The starting design is a 120-residue nanobody, modelled with its three binding loops (CDR1, CDR2 and CDR3) and part of its framework against uL22, a protein of the bacterial large ribosomal subunit. Every structure and outcome here is a computed prediction, and none has been checked at the bench.

Starting nanobody: EVQLAESGGGLVEPGGSLRLSCAASGRISSIILMGWGRQAPGKQRELVATIADEDVQNYVDSVKGRFTISRDNAKNTVYLQMNSLKPEDTAVYYCNAFIRRPGGGLSSSWGQGTQVTVSS

Target: MKAIANNIRISDKKLNVIAKIVRGMEAKKALDILRFMPNKGGFLMHKVLASAVANAIHNDMQELAGLTIGSVSVTKGIVYKRGNPISRGRSHPILKRTSNVTLELRVK

Co-folded model of the target and the binder:
Amino acid sequence: MKAIANNIRISDKKLNVIAKIVRGMEAKKALDILRFMPNKGGFLMHKVLASAVANAIHNDMQELAGLTIGSVSVTKGIVYKRGNPISRGRSHPILKRTSNVTLELRVK
Amino acid sequence: EVQLAESGGGLVEPGGSLRLSCAASGRISSIILMGWGRQAPGKQRELVATIADEDVQNYVDSVKGRFTISRDNAKNTVYLQMNSLKPEDTAVYYCNAFIRRPGGGLSSSWGQGTQVTVSS
Repeated sequence: MKAIANNIRISDKKLNVIAKIVRGMEAKKALDILRFMPNKGGFLMHKVLASAVANAIHNDMQELAGLTIGSVSVTKGIVYKRGNPISRGRSHPILKRTSNVTLELRVK
Repeated sequence: EVQLAESGGGLVEPGGSLRLSCAASGRISSIILMGWGRQAPGKQRELVATIADEDVQNYVDSVKGRFTISRDNAKNTVYLQMNSLKPEDTAVYYCNAFIRRPGGGLSSSWGQGTQVTVSS
């Protein structure tokens, strides 16, 4: 009962903050908390969690009320390097970090 | 309420390809993710591919590398590209929407289904 997102456009540091909040939490509660987070990490983690829940319900014959978040693994994804002007006549590399997430559900 | 309309099923030889389409209408803002389930004769329906975002796609192992789910947000349509089809892929394929309810909780909406037959 898991879902994966690869190379999502958020740093592993920002996403790990959210992972710590929801790790071990009841899936129903985590869905509500993540839905109302006013940041990109919350939005993306909500999508990953919803995907894992859908898989658990439909393929493993589970119910939402019986699910907890067992693990959330966040690793570094690919890094995009873009040259953007930061000051007149100069270009500084801007690193656009990505992360990989694996979220696994457990039965209570 | 969300309405789902599938198309693209049919007969194909082993090794062939099909592309399924599913158009969503109605309360589409309540959709968290969309996907494709399938039900073979005498088996339970299983969700084989889901898309929650362009970068959040998930597949069961039996279709990984052969099936690709994609989304056209302008048309509220998801697609399932099925390549290297096997007789084991023979099933009714159903579009699925995973929906956020206003009072909390989740529900699924399923389409009418489209038959895919891979003849040996």

Residues are numbered sequentially along each chain, with no antibody numbering scheme. The binder lies along a target helix running from about Phe43 to Asn59. In CDR1, the backbone of Ile32 hydrogen-bonds to target Lys47, and Leu33 rests on target Ala50, Ser51 and Ala54. CDR2 spans the helix and the target's N-terminal strand, from Ala3 to Ile8. In CDR3, Phe98 covers a hydrophobic stretch of the helix, while Arg100 reaches target Asp32 and Arg35. The binder's Leu47, Ser108 and Trp110 gather around target His58.

Each step mutates the incumbent, the best design so far, and is compared with it. Mutations are always in the binder, and they carry forward only when a step yields a new incumbent.

What happens when Leu33 to Tyr in CDR1 is combined with Arg100 to Lys in CDR3? Predicted affinity is far lower, and no reliable bound arrangement emerges. Leu33 sits on the small target residues Ala50, Ser51 and Ala54, where a tyrosine ring may be too bulky. Lysine keeps the charge that Arg100 offers target Asp32 but has less reach. Either mutation could be responsible.

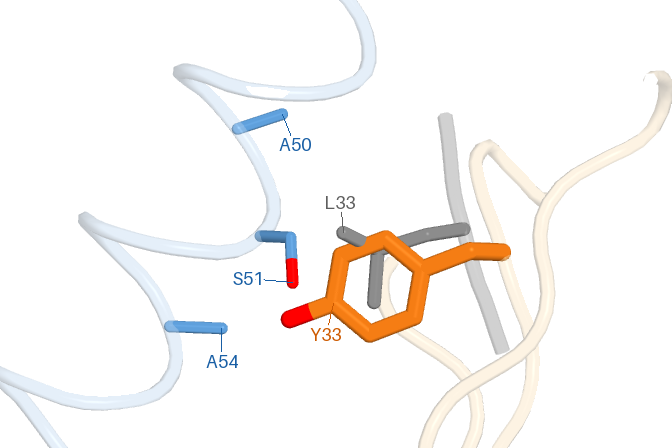
Leu33 to Tyr beside target Ala50, Ser51 and Ala54, with the old side chain gray, the new one orange and target residues blue. These views use one predicted model apiece and draw its polar contacts as dashes; the discussion ignores those that don't recur across predictions.

How does Val56 to Ile, in CDR2, fare? It leaves predicted affinity about the same, and the starting design stays. Isoleucine touches the same target residues as valine, Ala5, Lys47 and Val48, so the site seems to accept an extra carbon. Binder Thr50 and Asn58 both lose hydrogen bonds to target Ser51, with no evident net cost.

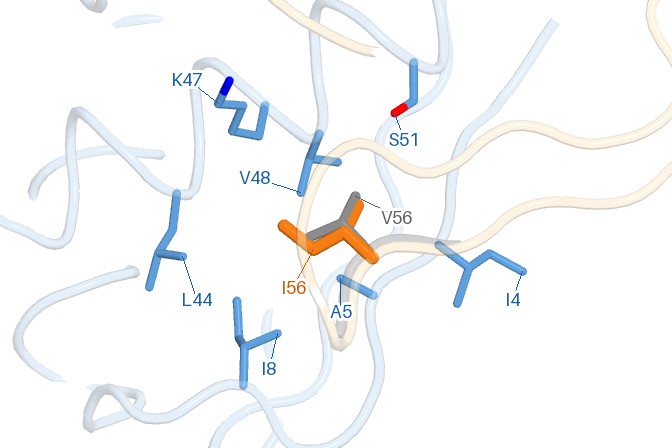
Val56 to Ile among target Ala5, Ile8, Lys47 and Val48.

What about the next residue in CDR2, with Gln57 to Ile? Predicted affinity is higher, making this the new incumbent. The contacts do not explain why. Both side chains only graze target Ile4, while binder Ile32 loses its backbone hydrogen bond to target Lys47 and Val56 loses touch with target Ala5. Isoleucine's preference for an extended backbone might steady this part of CDR2.

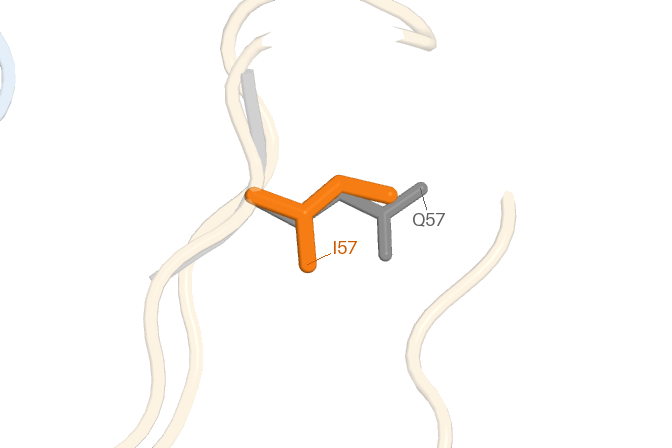
Gln57 to Ile, with no target residue near enough to be drawn.

What does Asp55 to Asn do in CDR2? This step gives higher predicted affinity, and Asn55 joins Ile57 in the incumbent. Like aspartate, asparagine pairs backbone to backbone with target Asn6 and leans on target Ile8. Its amide, which can donate where a carboxylate cannot, adds a hydrogen bond to the backbone of target Asn6. A neutral side chain may also be easier to bury beside Ile8. Elsewhere, binder Arg100 gives up a hydrogen bond to target His46.

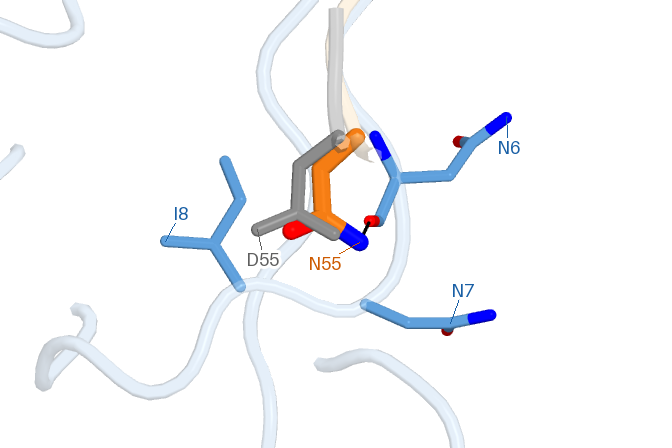
Asp55 to Asn beside target Asn6, Asn7 and Ile8.

How does the design respond to Asp53 to Leu, also in CDR2? Predicted affinity is lower. The incumbent's Asp53 forms a salt bridge with target Lys47, which leucine trades for nonpolar contact with that lysine and target Phe43. Binder Ile32 regains its bond to Lys47, but binder Asn55 loses its new bond to target Asn6. The added packing apparently does not repay the polar losses.

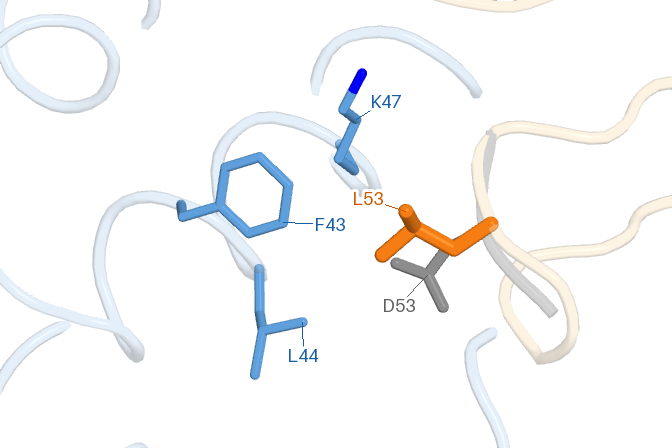
Asp53 to Leu near target Phe43, Leu44 and Lys47.

What follows from Phe98 to Leu in CDR3? Predicted affinity holds roughly level, so Phe98 stays. The ring covers target Val53, Ala54 and Ile57, whereas leucine settles on target Ala50. An aromatic ring thus seems optional here, since a smaller hydrophobic group finds another foothold on the same helix.

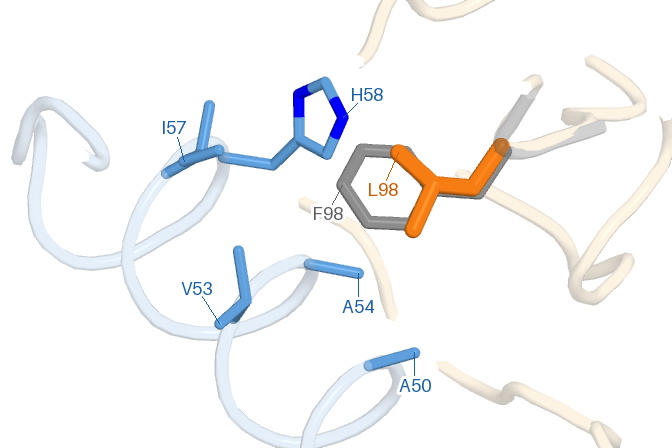
Phe98 to Leu along target Ala50, Val53, Ala54 and Ile57.

What is the effect of Asn58 to Glu in CDR2 together with Phe98 to Met? The pair has much lower predicted affinity. Glutamate keeps asparagine's contact with target Ala3 and its hydrogen bond to the backbone of target Ile4, but not its bond to target Ser51. Methionine retains only Ala54 of the ring's partners. The Thr50 bond to target Ser51 and the Asp53 salt bridge also disappear, and the loss cannot be assigned to one mutation.

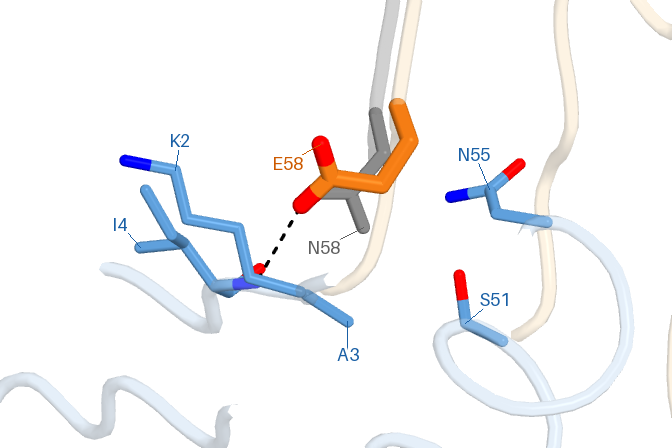
Asn58 to Glu near target Ala3, Ile4, Ser51 and Asn55.

Where does Arg100 to Leu, in CDR3, leave the design? Predicted affinity is essentially unchanged, and arginine is retained. In the incumbent, Arg100 lies against target Arg35, close to a like charge. Leucine removes that pairing and touches target His46, while binder Arg101 gains a backbone hydrogen bond to target Arg35. Binder Leu33 and Phe98 lose some of their helix contacts as others form, so gains and losses may cancel.

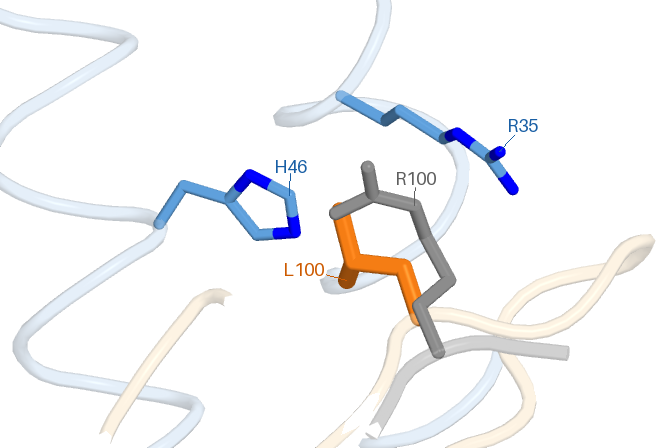
Arg100 to Leu near target Arg35 and His46.

What comes of pairing Ala52 to Leu in CDR2 with Phe98 to Trp? Predicted affinity drops sharply, and the model cannot place the binder with confidence. Both mutations enlarge side chains that already meet the helix, Ala52 at target Lys47 and Phe98 around target Ala54. Crowding at either site is plausible, but this step cannot separate them.

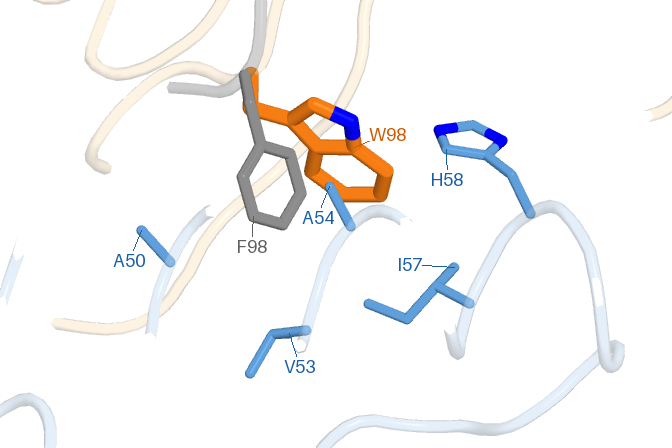
Phe98 to Trp beside target Ala50, Val53, Ala54, Ile57 and His58.

How does Asn58 to Phe work out? The result is lower predicted affinity. The ring rests on target Asn55 and gives up all of asparagine's contacts, with target Ala3, Ile4 and Ser51. Binder Thr50 also loses its bond to target Ser51. A phenyl ring cannot make asparagine's hydrogen bonds, which probably removes a link between the target's strand and helix.

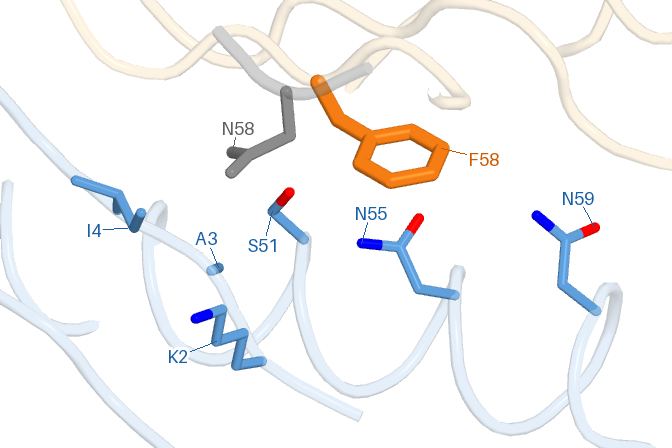
Asn58 to Phe near target Ala3, Ile4, Ser51 and Asn55.

And what of Asn58 to Thr? Here predicted affinity is far lower. Threonine hydrogen-bonds to target Asn55 in place of the contacts with target Ala3, Ile4 and Ser51, and binder Phe98 slips off target Ile57. Being small and polar is evidently not enough, and asparagine's particular reach and amide geometry seem to matter. The contacts do not show why threonine costs more than phenylalanine.

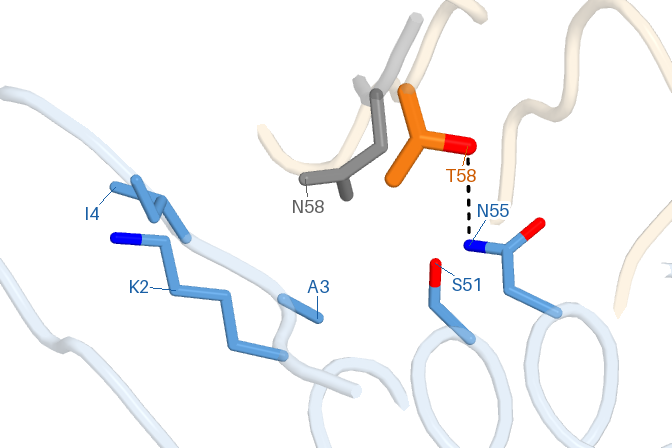
Asn58 to Thr near target Ala3, Ile4, Ser51 and Asn55.

What does Asn55 to Met bring to CDR2? Predicted affinity stays about where it is, and the incumbent keeps asparagine. Methionine preserves the backbone pairing with target Asn6 and replaces the side-chain hydrogen bond with packing against target Asn7, Ile8 and Leu44. Two different neutral residues serve equally well, which suggests that shedding aspartate's charge may matter more than that one bond.

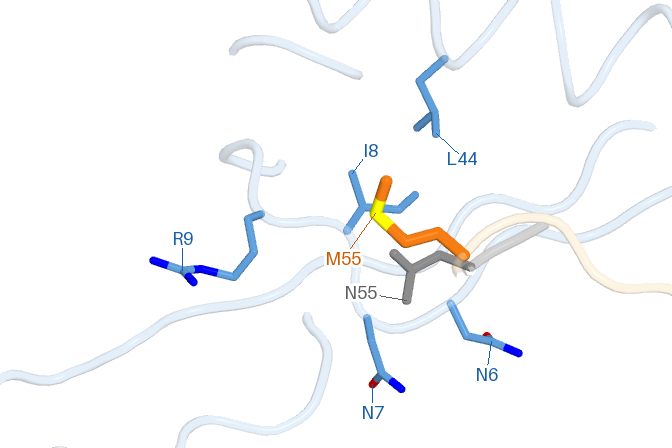
Asn55 to Met among target Asn6, Asn7, Ile8 and Leu44.

What if Val56 to Ile and Asn58 to Thr are made together? Predicted affinity is again much lower. Isoleucine adds target Ala5 to valine's contacts with target Lys47 and Val48. Threonine touches target Ala3 and bonds to target Asn55, but misses Ile4 and Ser51, and the binder's Asp53 salt bridge is lost. Threonine alone causes a similarly large fall, so it is the likely cause.

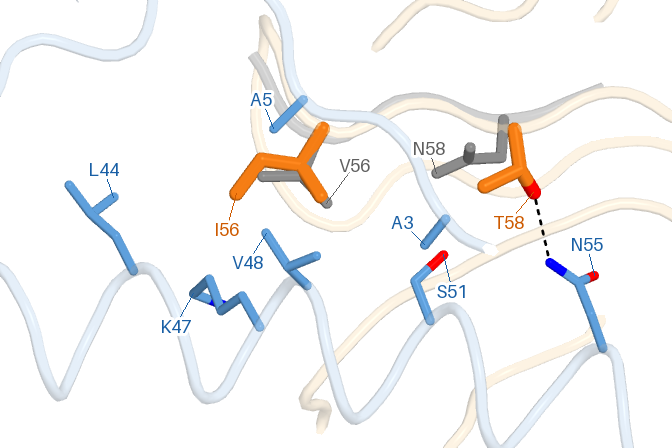
Val56 to Ile and Asn58 to Thr near target Ala3, Ala5, Lys47, Val48, Ser51 and Asn55.

How does CDR1 take Leu33 to Arg? A steep fall in predicted affinity follows, with no dependable model of the complex. The incumbent's leucine lies against target Ala50 and Ser51. Arginine would bring a long, charged side chain to a close-fitting patch with no acidic partner, a likely mismatch in both size and chemistry.

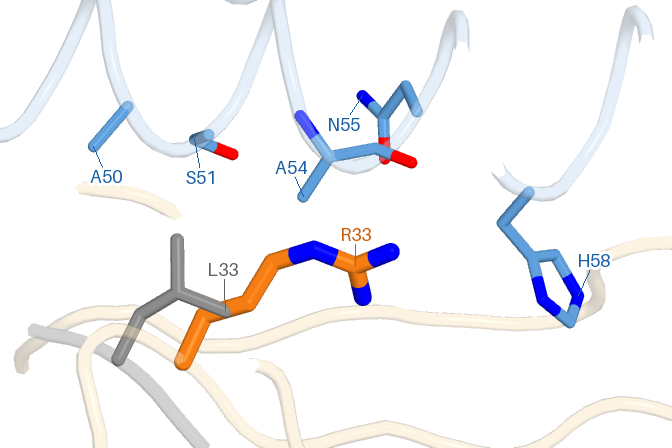
Leu33 to Arg beside target Ala50, Ser51 and Ala54.

What does Val56 to Glu do? Predicted affinity is far lower, and the binder has no convincing placement. Valine nestles against target Lys47 and Val48. Although the lysine might look like a partner for glutamate, the tolerance for isoleucine suggests that this site is hydrophobic and that burying a carboxylate there is costly.

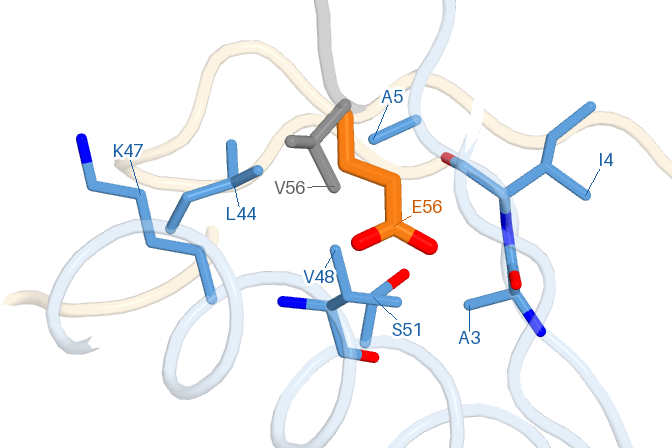
Val56 to Glu, laid onto the earlier design's pose, among target Ala5, Leu44, Lys47 and Val48.

What is the outcome of Leu33 to Met? Predicted affinity is lower, though this time the complex holds together in the model. Methionine keeps contact with target Ser51 but leaves target Ala50, which binder Phe98 takes up, and Thr50 loses its bond to target Ser51. Along with the other mutations at position 33, this suggests that leucine's compact, branched shape matters as well as its hydrophobicity.

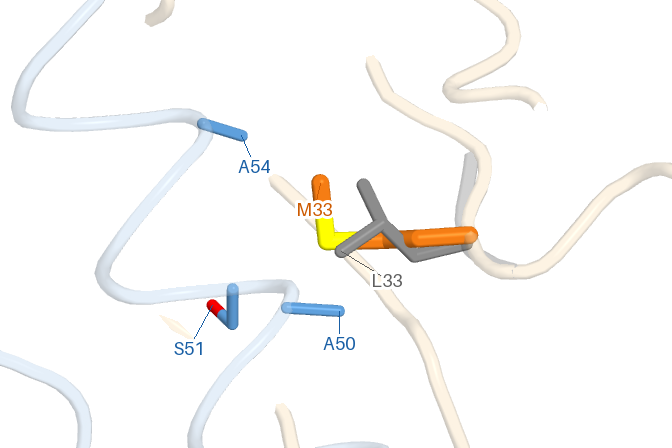
Leu33 to Met beside target Ala50, Ser51 and Ala54.

What happens when Val56 to Ile is paired with Ser107 to Gly in CDR3? Predicted affinity is higher, and both mutations enter the incumbent. Isoleucine reaches target Ala5 and Ile8 as well as Lys47 and Val48. Position 107 has no lasting target contact before or after, though glycine might ease the loop's conformation. Binder Ile32 recovers its bond to target Lys47, while the Thr50 bond to target Ser51, the Asp53 salt bridge and the binder Asn55 side-chain bond to target Asn6 are lost. Ile56 alone makes little difference in the starting design, and Gly107 is never tried alone, so neither can take sole credit.

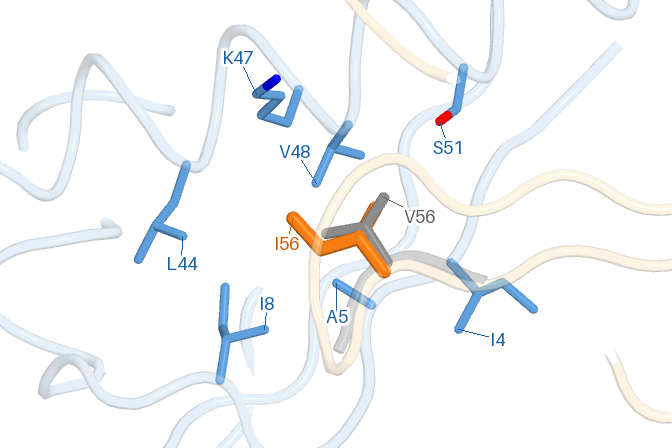
Val56 to Ile among target Ala5, Ile8, Lys47 and Val48.

How does Asn96 to Lys, at the base of CDR3, compare? Its predicted affinity is much lower. Asparagine only brushes target His58, whereas lysine presses against it and hydrogen-bonds to it. Several hydrogen bonds come and go in CDR1 and CDR2, and binder Phe98 leaves target Val53. The new contacts do not account for the fall, but a long, charged side chain may be hard to accommodate here.

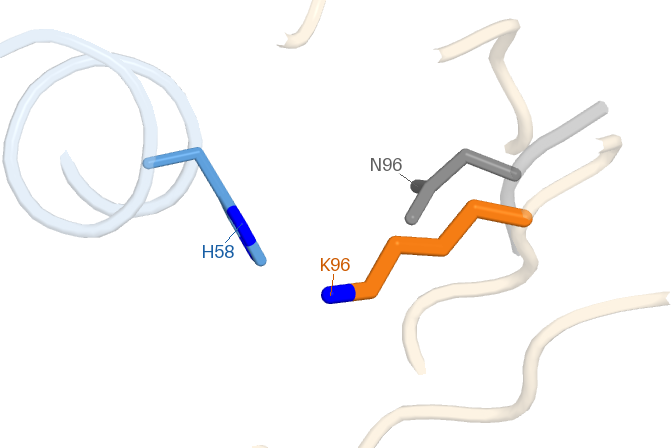
Asn96 to Lys beside target His58.

What about Ser108 to Lys in CDR3? This mutation gives far lower predicted affinity. Serine's hydrogen bond to target His58 gives way to simple packing. Binder Ile32 loses its bond to target Lys47, and new hydrogen bonds from binder Thr50, Ala52 and Asn58 do not compensate. As at position 96, the surroundings of His58 seem ill suited to lysine.

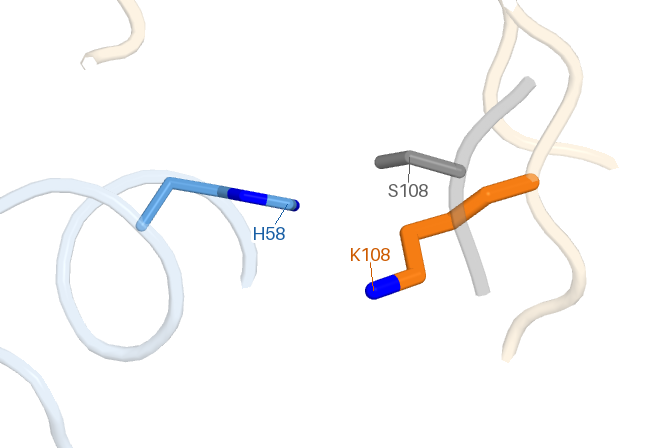
Ser108 to Lys beside target His58.

The best design overall carries Asp55 to Asn, Val56 to Ile, Gln57 to Ile and Ser107 to Gly. Its predicted affinity is far higher than that of the starting design, and its interface is modelled with confidence.

Final nanobody: EVQLAESGGGLVEPGGSLRLSCAASGRISSIILMGWGRQAPGKQRELVATIADENIINYVDSVKGRFTISRDNAKNTVYLQMNSLKPEDTAVYYCNAFIRRPGGGLGSSWGQGTQVTVSS

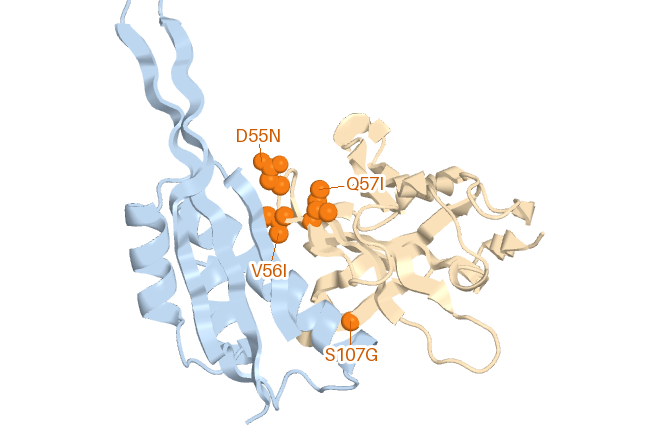
The whole final complex, with the target pale blue, the binder pale orange and the side chains that differ from the start as orange spheres.

For this target, the predictions favor a binder that grips the helix and the neighboring strand together. On the helix, they favor leucine at binder position 33, against target Ala50 and Ser51, and a hydrophobic residue such as phenylalanine or leucine at 98. Target His58 is best met by the small, neutral Ser108 and Asn96, alongside the framework's Leu47 and Trp110, which no step varies.

Toward the strand, the predictions favor a neutral residue at binder position 55, valine or isoleucine at 56, and asparagine at 58, bonded to the backbone of target Ile4. Isoleucine at 57 helps for reasons the contacts leave open, and glycine at 107 is supported only in company with Ile56. Aspartate is preferred to leucine at 53, although its salt bridge is absent from the best design, and position 100 accepts arginine or leucine.

The mutations to avoid are those that put a charge at binder positions 33, 56, 96 or 108, or that replace Leu33 or Asn58. Enlarging positions 52 and 98 together is also disfavored. Throughout, a side chain's fit to its surroundings appears a better guide to predicted affinity than the new contacts it makes.